Nanobody design against an archaeal holo-ACP synthase

The starting design was a 114-residue nanobody that sat against a stretch of short helices and loops on its target, a holo-ACP synthase from an archaeon, using all three CDRs and part of its framework. All structures and binding effects described here were predicted by computer, and none was measured in a laboratory.

Target sequence: MIKTGIDIVKISRIKEKINDQIFLSRTFNDKELKNSIDSLAGIFALKEAFFKATQIKIKKWNELVVKKQKNGKPYIVFDKNLIDFKIKSIDCSIAHDSEYAIANVVINEI

Starting nanobody: DVQLQESGGGLVQAGGSLRLSCAASGSIDNFNIMGWWRQAPGKEREFVARITSARVKYLADSVKGRFTISIDSAENTLALQMNRLKPEDTAVYYCFAISSAAYWGQGTQVTVSS

Predicted complex (target, then binder):
């Protein structure tokens, strides 16, 4: 069964919250807070897409860690116990254009 | 483009102090976040401290009460005051800055002997 999620984020939304330490620490893992504002917007969109695809009721944003492969492709590191179904495969993508970041998640469940 | 240059590292005995500085080639006020990360031998880089353009400060639990982060706009520098240093503070310390892009310095070695 295929599960999908997509989200679009205006980059200025993240820029407006950059001085809010509570927002930053709840939303991002410390390992992610070395990324530019544009990239943080993409990470935010990817986490929202992940929540939409998995339909997790309790969202622990900073427990998801978005990383990049050597070729720049994003992937999500998370505790498998956060979800109640078995994943055969998961893939995702992030795109940026000027004011926006967009991300999608595709899950193929067993 | 933007360049970051750290200085002030060195060898210090436990209990001692060091002050790190980071000079930026462009105006430091153009960044949304500046801060410090460190990397000990055989470990991943870890967060130390950050300061926002509005001067909101956040420090890692391991350094709270011992380290202070500040910006000197007149000198166009970021500083990290490190007091009561411990051997576990031994690492390469990296300046970082974030705007629409992310920038890193080359690092400065801090060694704390027991």
């Amino acid at each position: 069964m295929i599960k999908t999620g997509i989200d679009i984020v205006k980059i200025s939304r993240i820029k407006e919250k950059i001085n809010d330490q509570i927002f930053l620490s709840r939303t991002f893992n410390d390992k992610e807070l070395k990324n530019s504002i544009d990239s943080l917007a993409g990470i935010f969109a990817l986490k929202e897409a992940f929540f939409k695809a998995t339909q997790i009721k309790i969202k622990k944003w900073n427990e998801l860690v978005v990383k990049k492969q050597k070729n720049g492709k994003p992937y999500i590191v998370f505790d498998k116990n956060l979800i109640d179904f078995k994943i055969k495969s998961i893939d995702c993508s992030i795109a940026h254009d000027s004011e926006y970041a967009i991300a999608n998640v595709v899950i193929n469940e067993i | 483009d933007v360049q970051l240059q750290e200085s002030g590292g060195g060898l210090v005995q436990a209990g001692g102090s060091l002050r790190l500085s980071c000079a930026a080639s462009g105006s430091i006020d153009n960044f949304n976040i500046m801060g410090w990360w460190r990397q000990a031998p055989g470990k991943e880089r870890e967060f130390v401290a950050r300061i926002t353009s509005a001067r909101v400060k956040y420090l890692a639990d391991s350094v709270k009460g011992r380290f202070t982060i500040s910006i000197d706009s007149a000198e166009n520098t970021l500083a990290l005051q490190m007091n009561r240093l411990k051997p576990e503070d031994t690492a390469v310390y990296y300046c970082f800055a974030i705007s629409s892009a992310a920038y890193w310095g080359q690092g400065t070695q801090v060694t704390v002997s027991s």

Residues are numbered sequentially along each chain, not by an antibody numbering scheme. In CDR1, the binder's Asn32 and Ile33 lay against target Ile18, with Asn32 also reaching Ile37. In CDR2, Arg50 hydrogen-bonded to target Gln21, Thr52 hydrogen-bonded to target Asn19, and Ala54 rested on that same asparagine. In CDR3, Ile98 ran along the target loop from Lys34 to Ile37, Ser99 paired its backbone with that of Ile37, and Ala102 met target Ser36. Framework residues Trp37 and Trp104 covered target Lys34, and Trp37 also touched Lys31. Each step made replacements in the binder, working from the best design so far.

Step 1 changed Ser100 to Asp in CDR3, where the serine had grazed target Ser36 and Asp38. The variant was predicted to underperform the starting design and was dropped. It could not be placed reliably on the target. Repulsion from Asp38 may have contributed, although there were no new contacts to check this against.

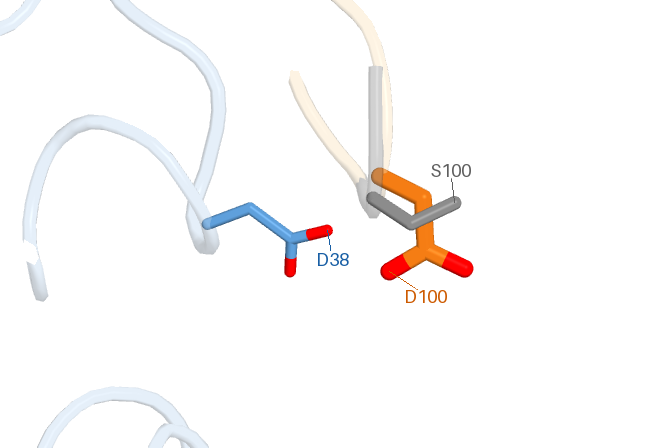
Ser100 to Asp beside target Asp38, with the old side chain in gray, the new one in orange and the target in blue. The close-ups each come from a single predicted structure, whose polar contacts are dashed; the text goes by what most predictions agree on, which may be fewer bonds.

Step 2 combined Arg50 to Ser with Ser99 to Asp. The arginine had hydrogen-bonded to target Gln21, and the serine had formed the backbone bond with Ile37. The pair was expected to impair binding, so the starting design stayed. No dependable binding position emerged. Serine is probably too short to reach Gln21 from position 50, but the added charge at 99 could also have been responsible.

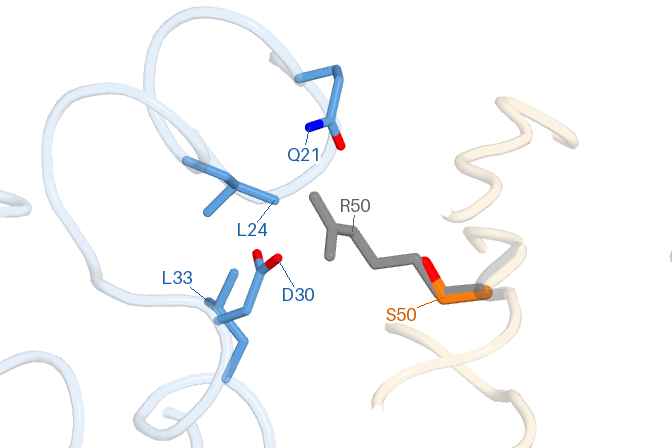
Arg50 to Ser, overlaid on the earlier design's pose, with target Gln21, Leu24, Asp30 and Leu33.

Step 3 replaced Ile33, which lay against target Ile18, with Asp. In silico, this lowered the predicted affinity, and the replacement was discarded. The modelled complex became uncertain. A carboxylate gives up favorable contact with water when it is pressed against a hydrocarbon side chain, which likely made it a poor partner for Ile18.

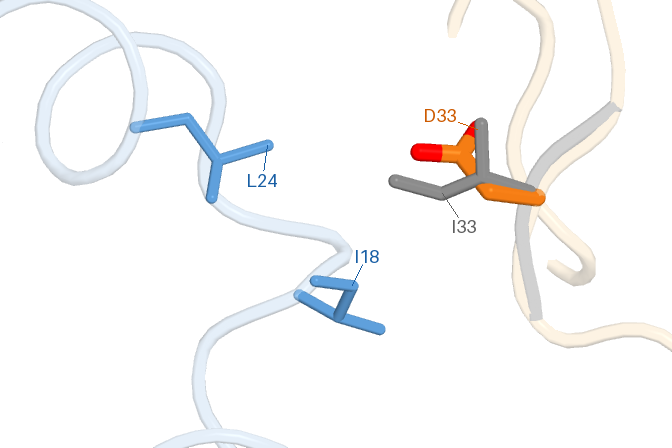
Ile33 to Asp, superimposed on the earlier pose, near target Ile18 and Leu24.

Step 4 changed Ala101 to Lys, at a CDR3 position that only brushed target Ser36. Against the starting design it roughly tied on predicted binding, and it was not kept. The lysine made the same faint contact, while framework Phe47 gained one with target Asp30. Position 101 seemed to lie at the rim, where a long side chain can extend into solvent with little effect.

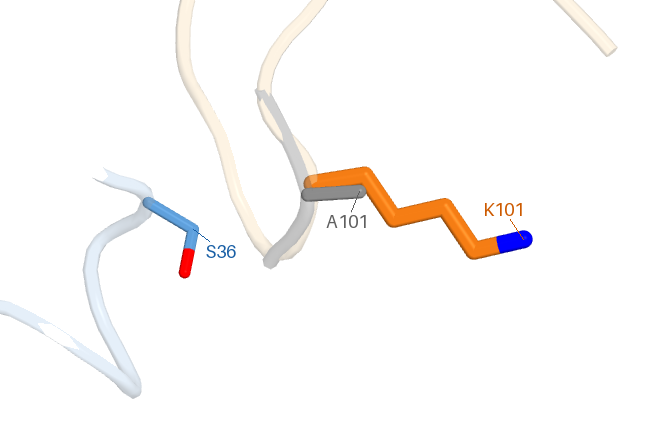
Ala101 to Lys next to target Ser36.

Step 5 changed Tyr58 to Asn in CDR2. The tyrosine had been in light contact with target Gln21. The computed outcome was a decline in binding, and the tyrosine stayed. The variant had no trustworthy placement. So faint an original contact did not explain the loss well, though a shorter side chain may simply have been unable to reach the target.

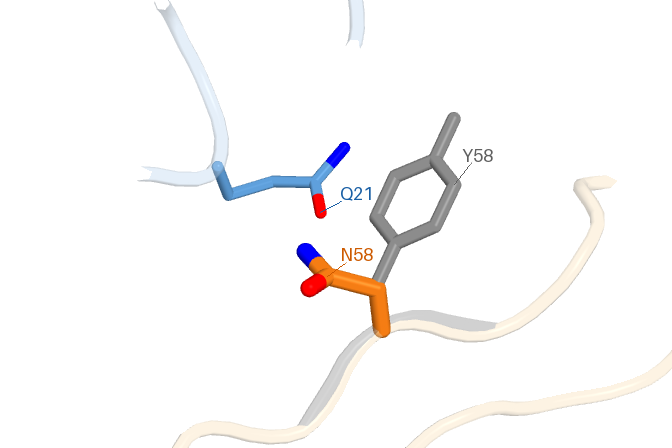
Tyr58 to Asn, laid over the earlier pose, with target Gln21.

Step 6 changed Thr52 to Val. The threonine had rested on target Asn19 and hydrogen-bonded to it. This variant was predicted to outperform the starting design by a wide margin and became the best design so far. Valine nestled against Asn19, Gln21 and Leu24. Elsewhere, the binder's Asn32 took up a hydrogen bond to Asn19, Ile33 reached Leu24 and Phe47 met Asp30, while Ile98 lost its contact with Ile37. Valine has nearly the shape of threonine, with a methyl in place of the hydroxyl. That probably suited the nonpolar surface around Leu24, and Asn19 still had a hydrogen-bond partner.

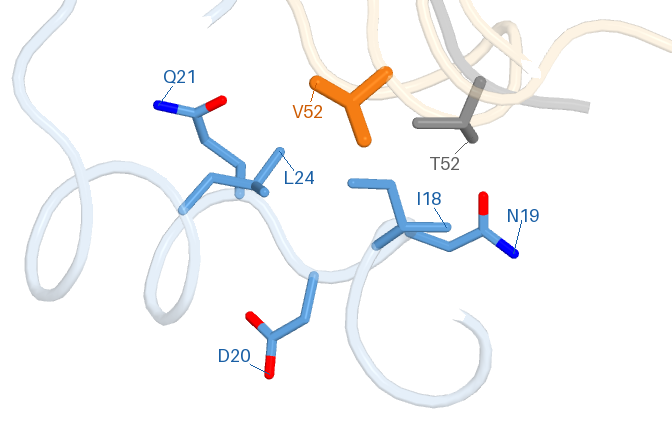
Thr52 to Val among target Ile18, Asn19, Asp20, Gln21 and Leu24.

Step 7 paired Asn32 to Asp with Val52 back to Thr. The asparagine had touched target Ile18 and hydrogen-bonded to Asn19, and the valine had contacted Asn19, Gln21 and Leu24. Together they were predicted to impair binding severely, and neither was kept. No reliable arrangement of the two proteins was found. Undoing the valine would be expected to cost its earlier gain, and a negative charge beside Ile18 may have added to the damage, but Asp32 was not tried alone.

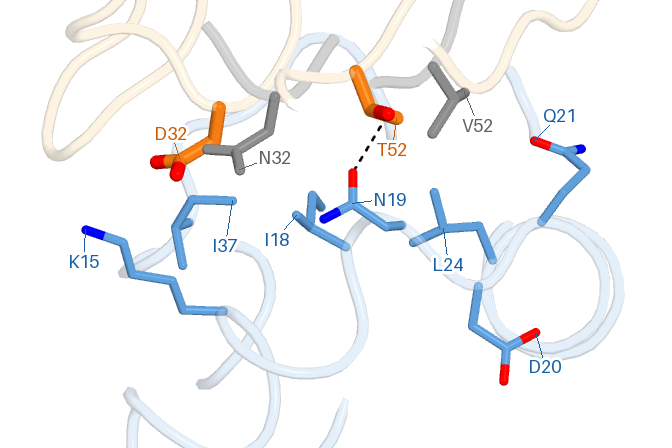
Val52 to Thr and Asn32 to Asp, with target Lys15, Ile18, Asn19, Asp20, Gln21, Leu24 and Ile37.

Step 8 changed Ser53 to Thr and Tyr58 to Ala. In the best design so far, the serine lay against target Asn19 and the tyrosine against Gln21. In silico, the pair reduced the expected affinity and was set aside. Thr53 kept the contact with Asn19, whereas Ala58 only skimmed Gln21. Lost reach at 58 would fit the earlier asparagine result, although a cost from the threonine could not be excluded.

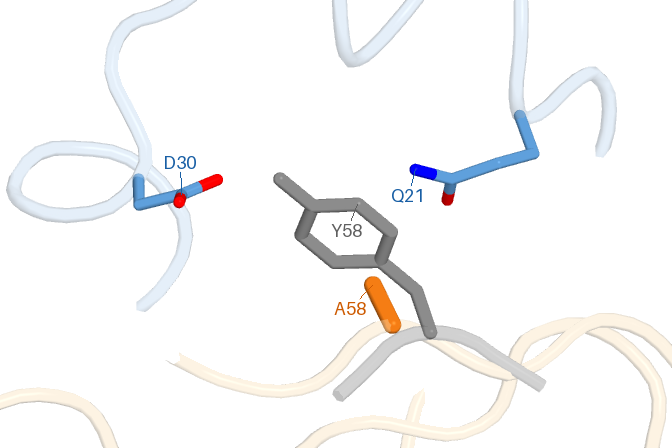
Tyr58 to Ala, with target Gln21 and Asp30.

Step 9 changed Ile33 to Leu, where the isoleucine now contacted both target Ile18 and Leu24. Against the best design so far it lost on modelled binding, so isoleucine remained. The leucine no longer met Ile18 and was only loosely in touch with Leu24. The two side chains are equal in size and similarly hydrophobic, so this spot appeared to select for shape, favoring isoleucine's branch close to the backbone.

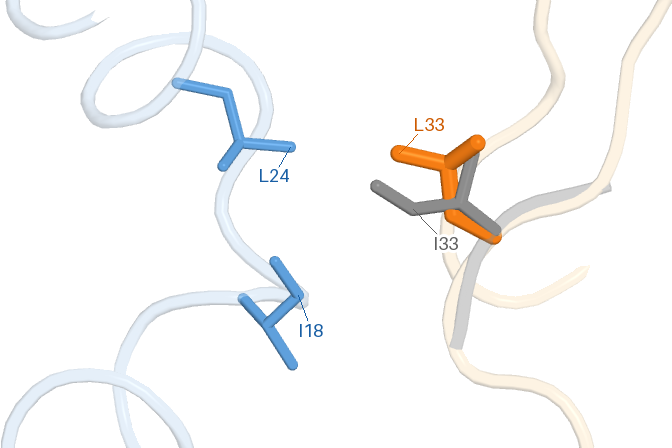
Ile33 to Leu facing target Ile18 and Leu24.

Step 10 combined Ile33 to Gly with Arg50 to Lys. The isoleucine had covered target Ile18 and Leu24, while the arginine by now hydrogen-bonded to Gln21 and Ser25 and formed a salt bridge with Asp30. The computed outcome was a steep decline in binding, and both original residues stayed. The variant's position on the target was unresolved. Glycine removes the hydrophobic side chain altogether, and lysine keeps the charge but lacks the broad guanidinium group that can serve several partners at once. Either loss, or both, could have been the cause.

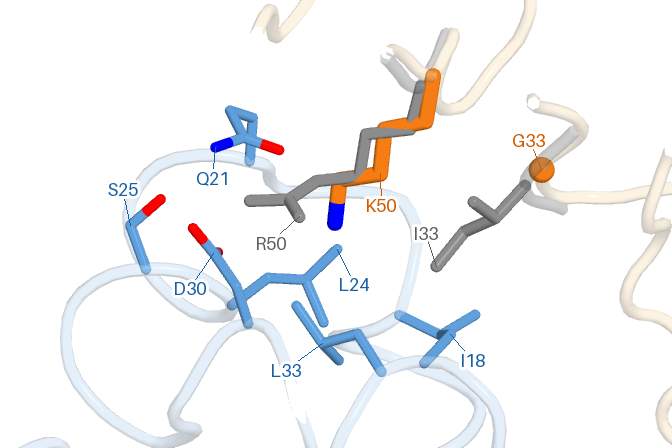
Arg50 to Lys and Ile33 to Gly, overlaid on the earlier pose, with target Ile18, Gln21, Leu24, Ser25, Asp30 and Leu33.

Step 11 tried Ser100 to Asp again, now in the design carrying Val52, where the serine lightly touched target Ser36, Ile37 and Asp38. It was predicted to roughly match the best design so far and was not adopted. The aspartate made no lasting contact with the target, and a salt bridge appeared elsewhere between binder Glu44 and target Lys67. The contrast with step 1 suggested that the cost of this charge depended on the rest of the design, and that a firmer hold through CDR2 may have let it point away harmlessly.

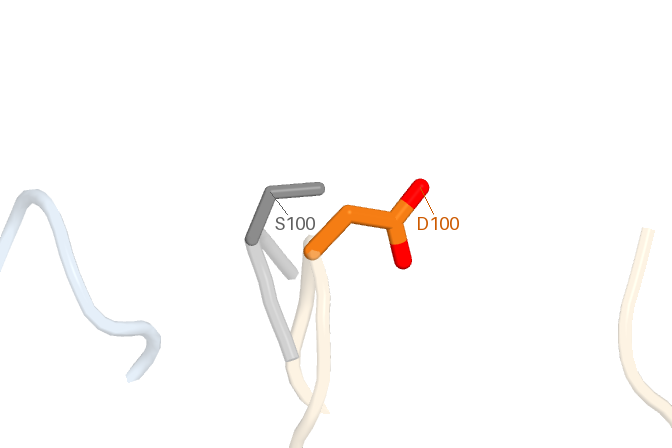
Ser100 to Asp, with no target residue near enough to be drawn.

Step 12 changed Ala102 to Val in CDR3. The alanine had made only glancing contact with target Lys34, Asn35 and Ser36. The replacement was predicted to improve binding greatly, and the variant became the best design so far. Valine sat firmly against Asn35 and Ser36, although the binder's Ile98 lost contact with Lys34. The added methyl groups likely filled a gap against this loop, whose polar residues still offered backbone and carbon atoms for a nonpolar side chain to rest on.

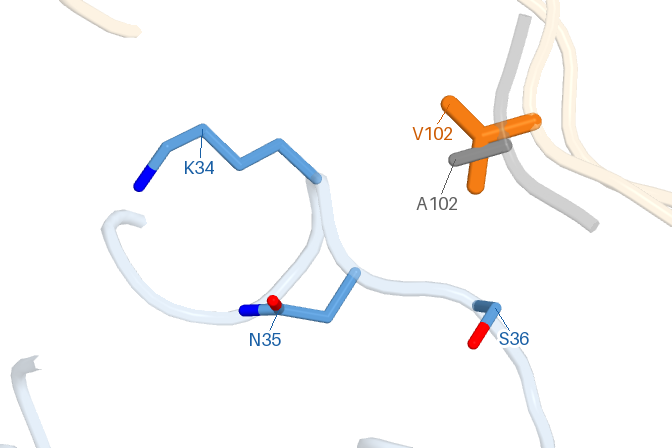
Ala102 to Val against target Lys34, Asn35 and Ser36.

Step 13 changed Lys57 to Pro in CDR2, where the lysine had no persistent contact with the target. In silico, the predicted affinity was about the same, and the replacement was not carried into the next step. Proline also stayed clear of the target, while the binder's Phe96 gained contact with target Leu33 and Lys34. The backbone apparently tolerated the rigid ring without benefiting from it.

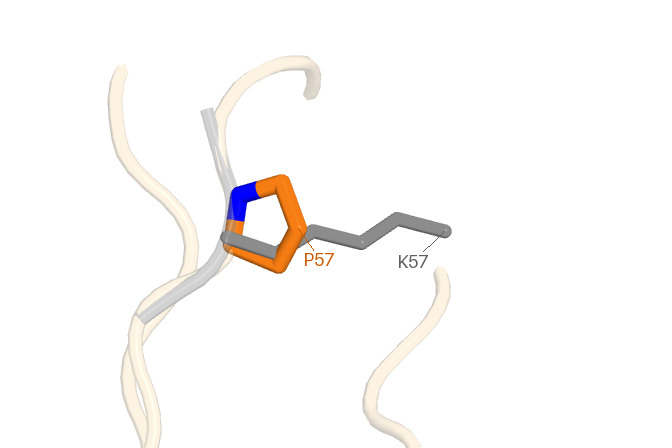
Lys57 to Pro, with no target residue within drawing range.

Step 14 changed Asn32 to Leu. The asparagine had lain against target Ile18 and hydrogen-bonded to Asn19. Against the best design so far it lost heavily on predicted binding, and it was rejected. The variant could not be positioned with any certainty. Leucine might seem a natural neighbor for Ile18, but it is bulkier and cannot make the side-chain hydrogen bond, so the neutral amide was probably what this position needed.

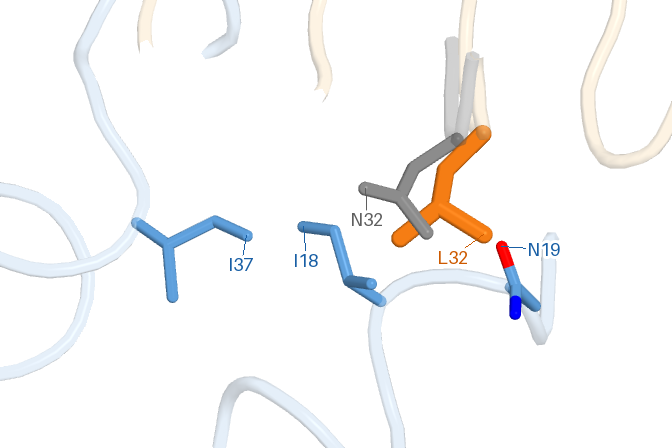
Asn32 to Leu, superimposed on the earlier pose, with target Ile18, Asn19 and Ile37.

Step 15 combined Lys57 to Pro with Tyr58 to Arg. The lysine had been clear of the target, and the tyrosine had rested on Gln21. The computed outcome was an improvement in binding, and the variant carrying both became the best design so far. Arg58 stretched across Gln21, Ser25 and Asp30 and formed a salt bridge with Asp30, while Pro57 just grazed Gln21. The binder also gained hydrogen bonds from Ser53 to Asn19 and from the backbone of Val56 to Gln21, though Val52 lost contact with Leu24. Since proline alone had made little difference, the arginine was the likely source of the gain, possibly helped by its new neighbor. It offered the reach that asparagine and alanine lacked, along with a charge complementary to Asp30.

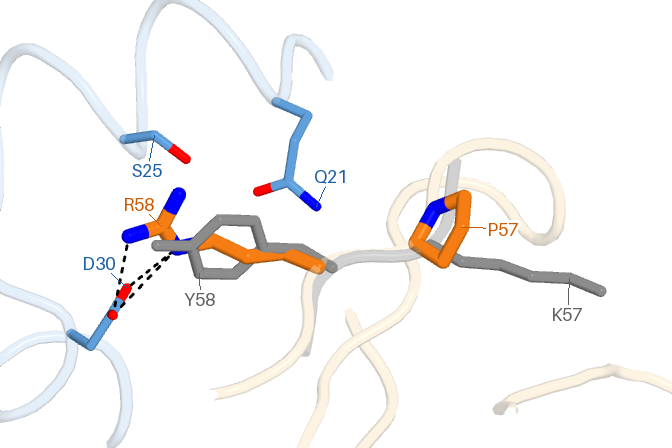
Tyr58 to Arg and Lys57 to Pro, with target Gln21, Ser25 and Asp30.

Step 16 changed Val52 to Tyr and Phe96 to Glu. The valine had been seated on target Asn19 and Gln21, and the phenylalanine had marginal contact with Leu33 and Lys34. The variant was predicted to fall far short of the best design so far and was discarded. It yielded no credible complex. Tyrosine may have been too large for the space valine occupied, and glutamate may have been unwelcome beside Leu33, but the two effects could not be separated.

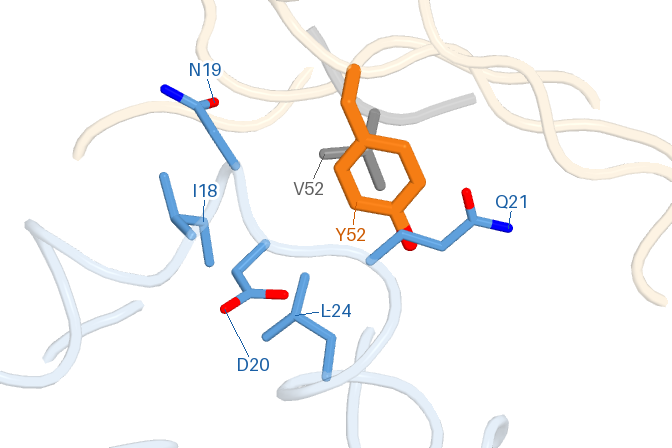
Val52 to Tyr, with target Ile18, Asn19, Asp20, Gln21 and Leu24.

The best design overall came from step 15 and carried Thr52 to Val, Lys57 to Pro, Tyr58 to Arg and Ala102 to Val. It was predicted to bind far better than the starting design, and its interface was modelled with confidence.

Final nanobody: DVQLQESGGGLVQAGGSLRLSCAASGSIDNFNIMGWWRQAPGKEREFVARIVSARVPRLADSVKGRFTISIDSAENTLALQMNRLKPEDTAVYYCFAISSAVYWGQGTQVTVSS

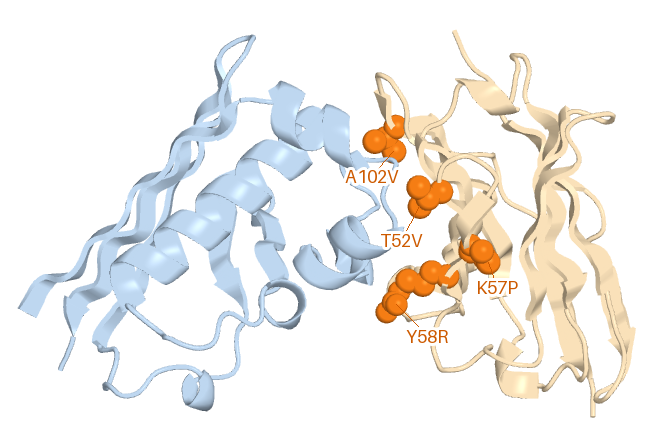
The whole final complex, with the target in pale blue, the binder in pale orange and the side chains that differ from the start as orange spheres.

For this target, the predictions favored small, branched nonpolar side chains at three binder positions: isoleucine at 33 against target Ile18 and Leu24, valine at 52 against Asn19 and Gln21, and valine at 102 against Asn35 and Ser36. They favored neutral hydrogen-bond partners for target Asn19, supplied by Asn32 and Ser53, and long, positively charged side chains facing Gln21, Ser25 and Asp30, supplied by Arg50 and Arg58. Framework Trp37 and Trp104 on target Lys34, and Phe47 on Asp30, completed the interface but were never varied. Binder positions 57 and 101 tolerated the replacements tried, while aspartate at 100 was at best neutral.

The predictions argued against charge or altered branching at 33, leucine at 32 and short side chains at 58. Aspartate at 32 or 99, serine or lysine at 50, tyrosine at 52 and glutamate at 96 also appeared in designs with weaker predicted binding, but only alongside another replacement, so the case against each was less certain.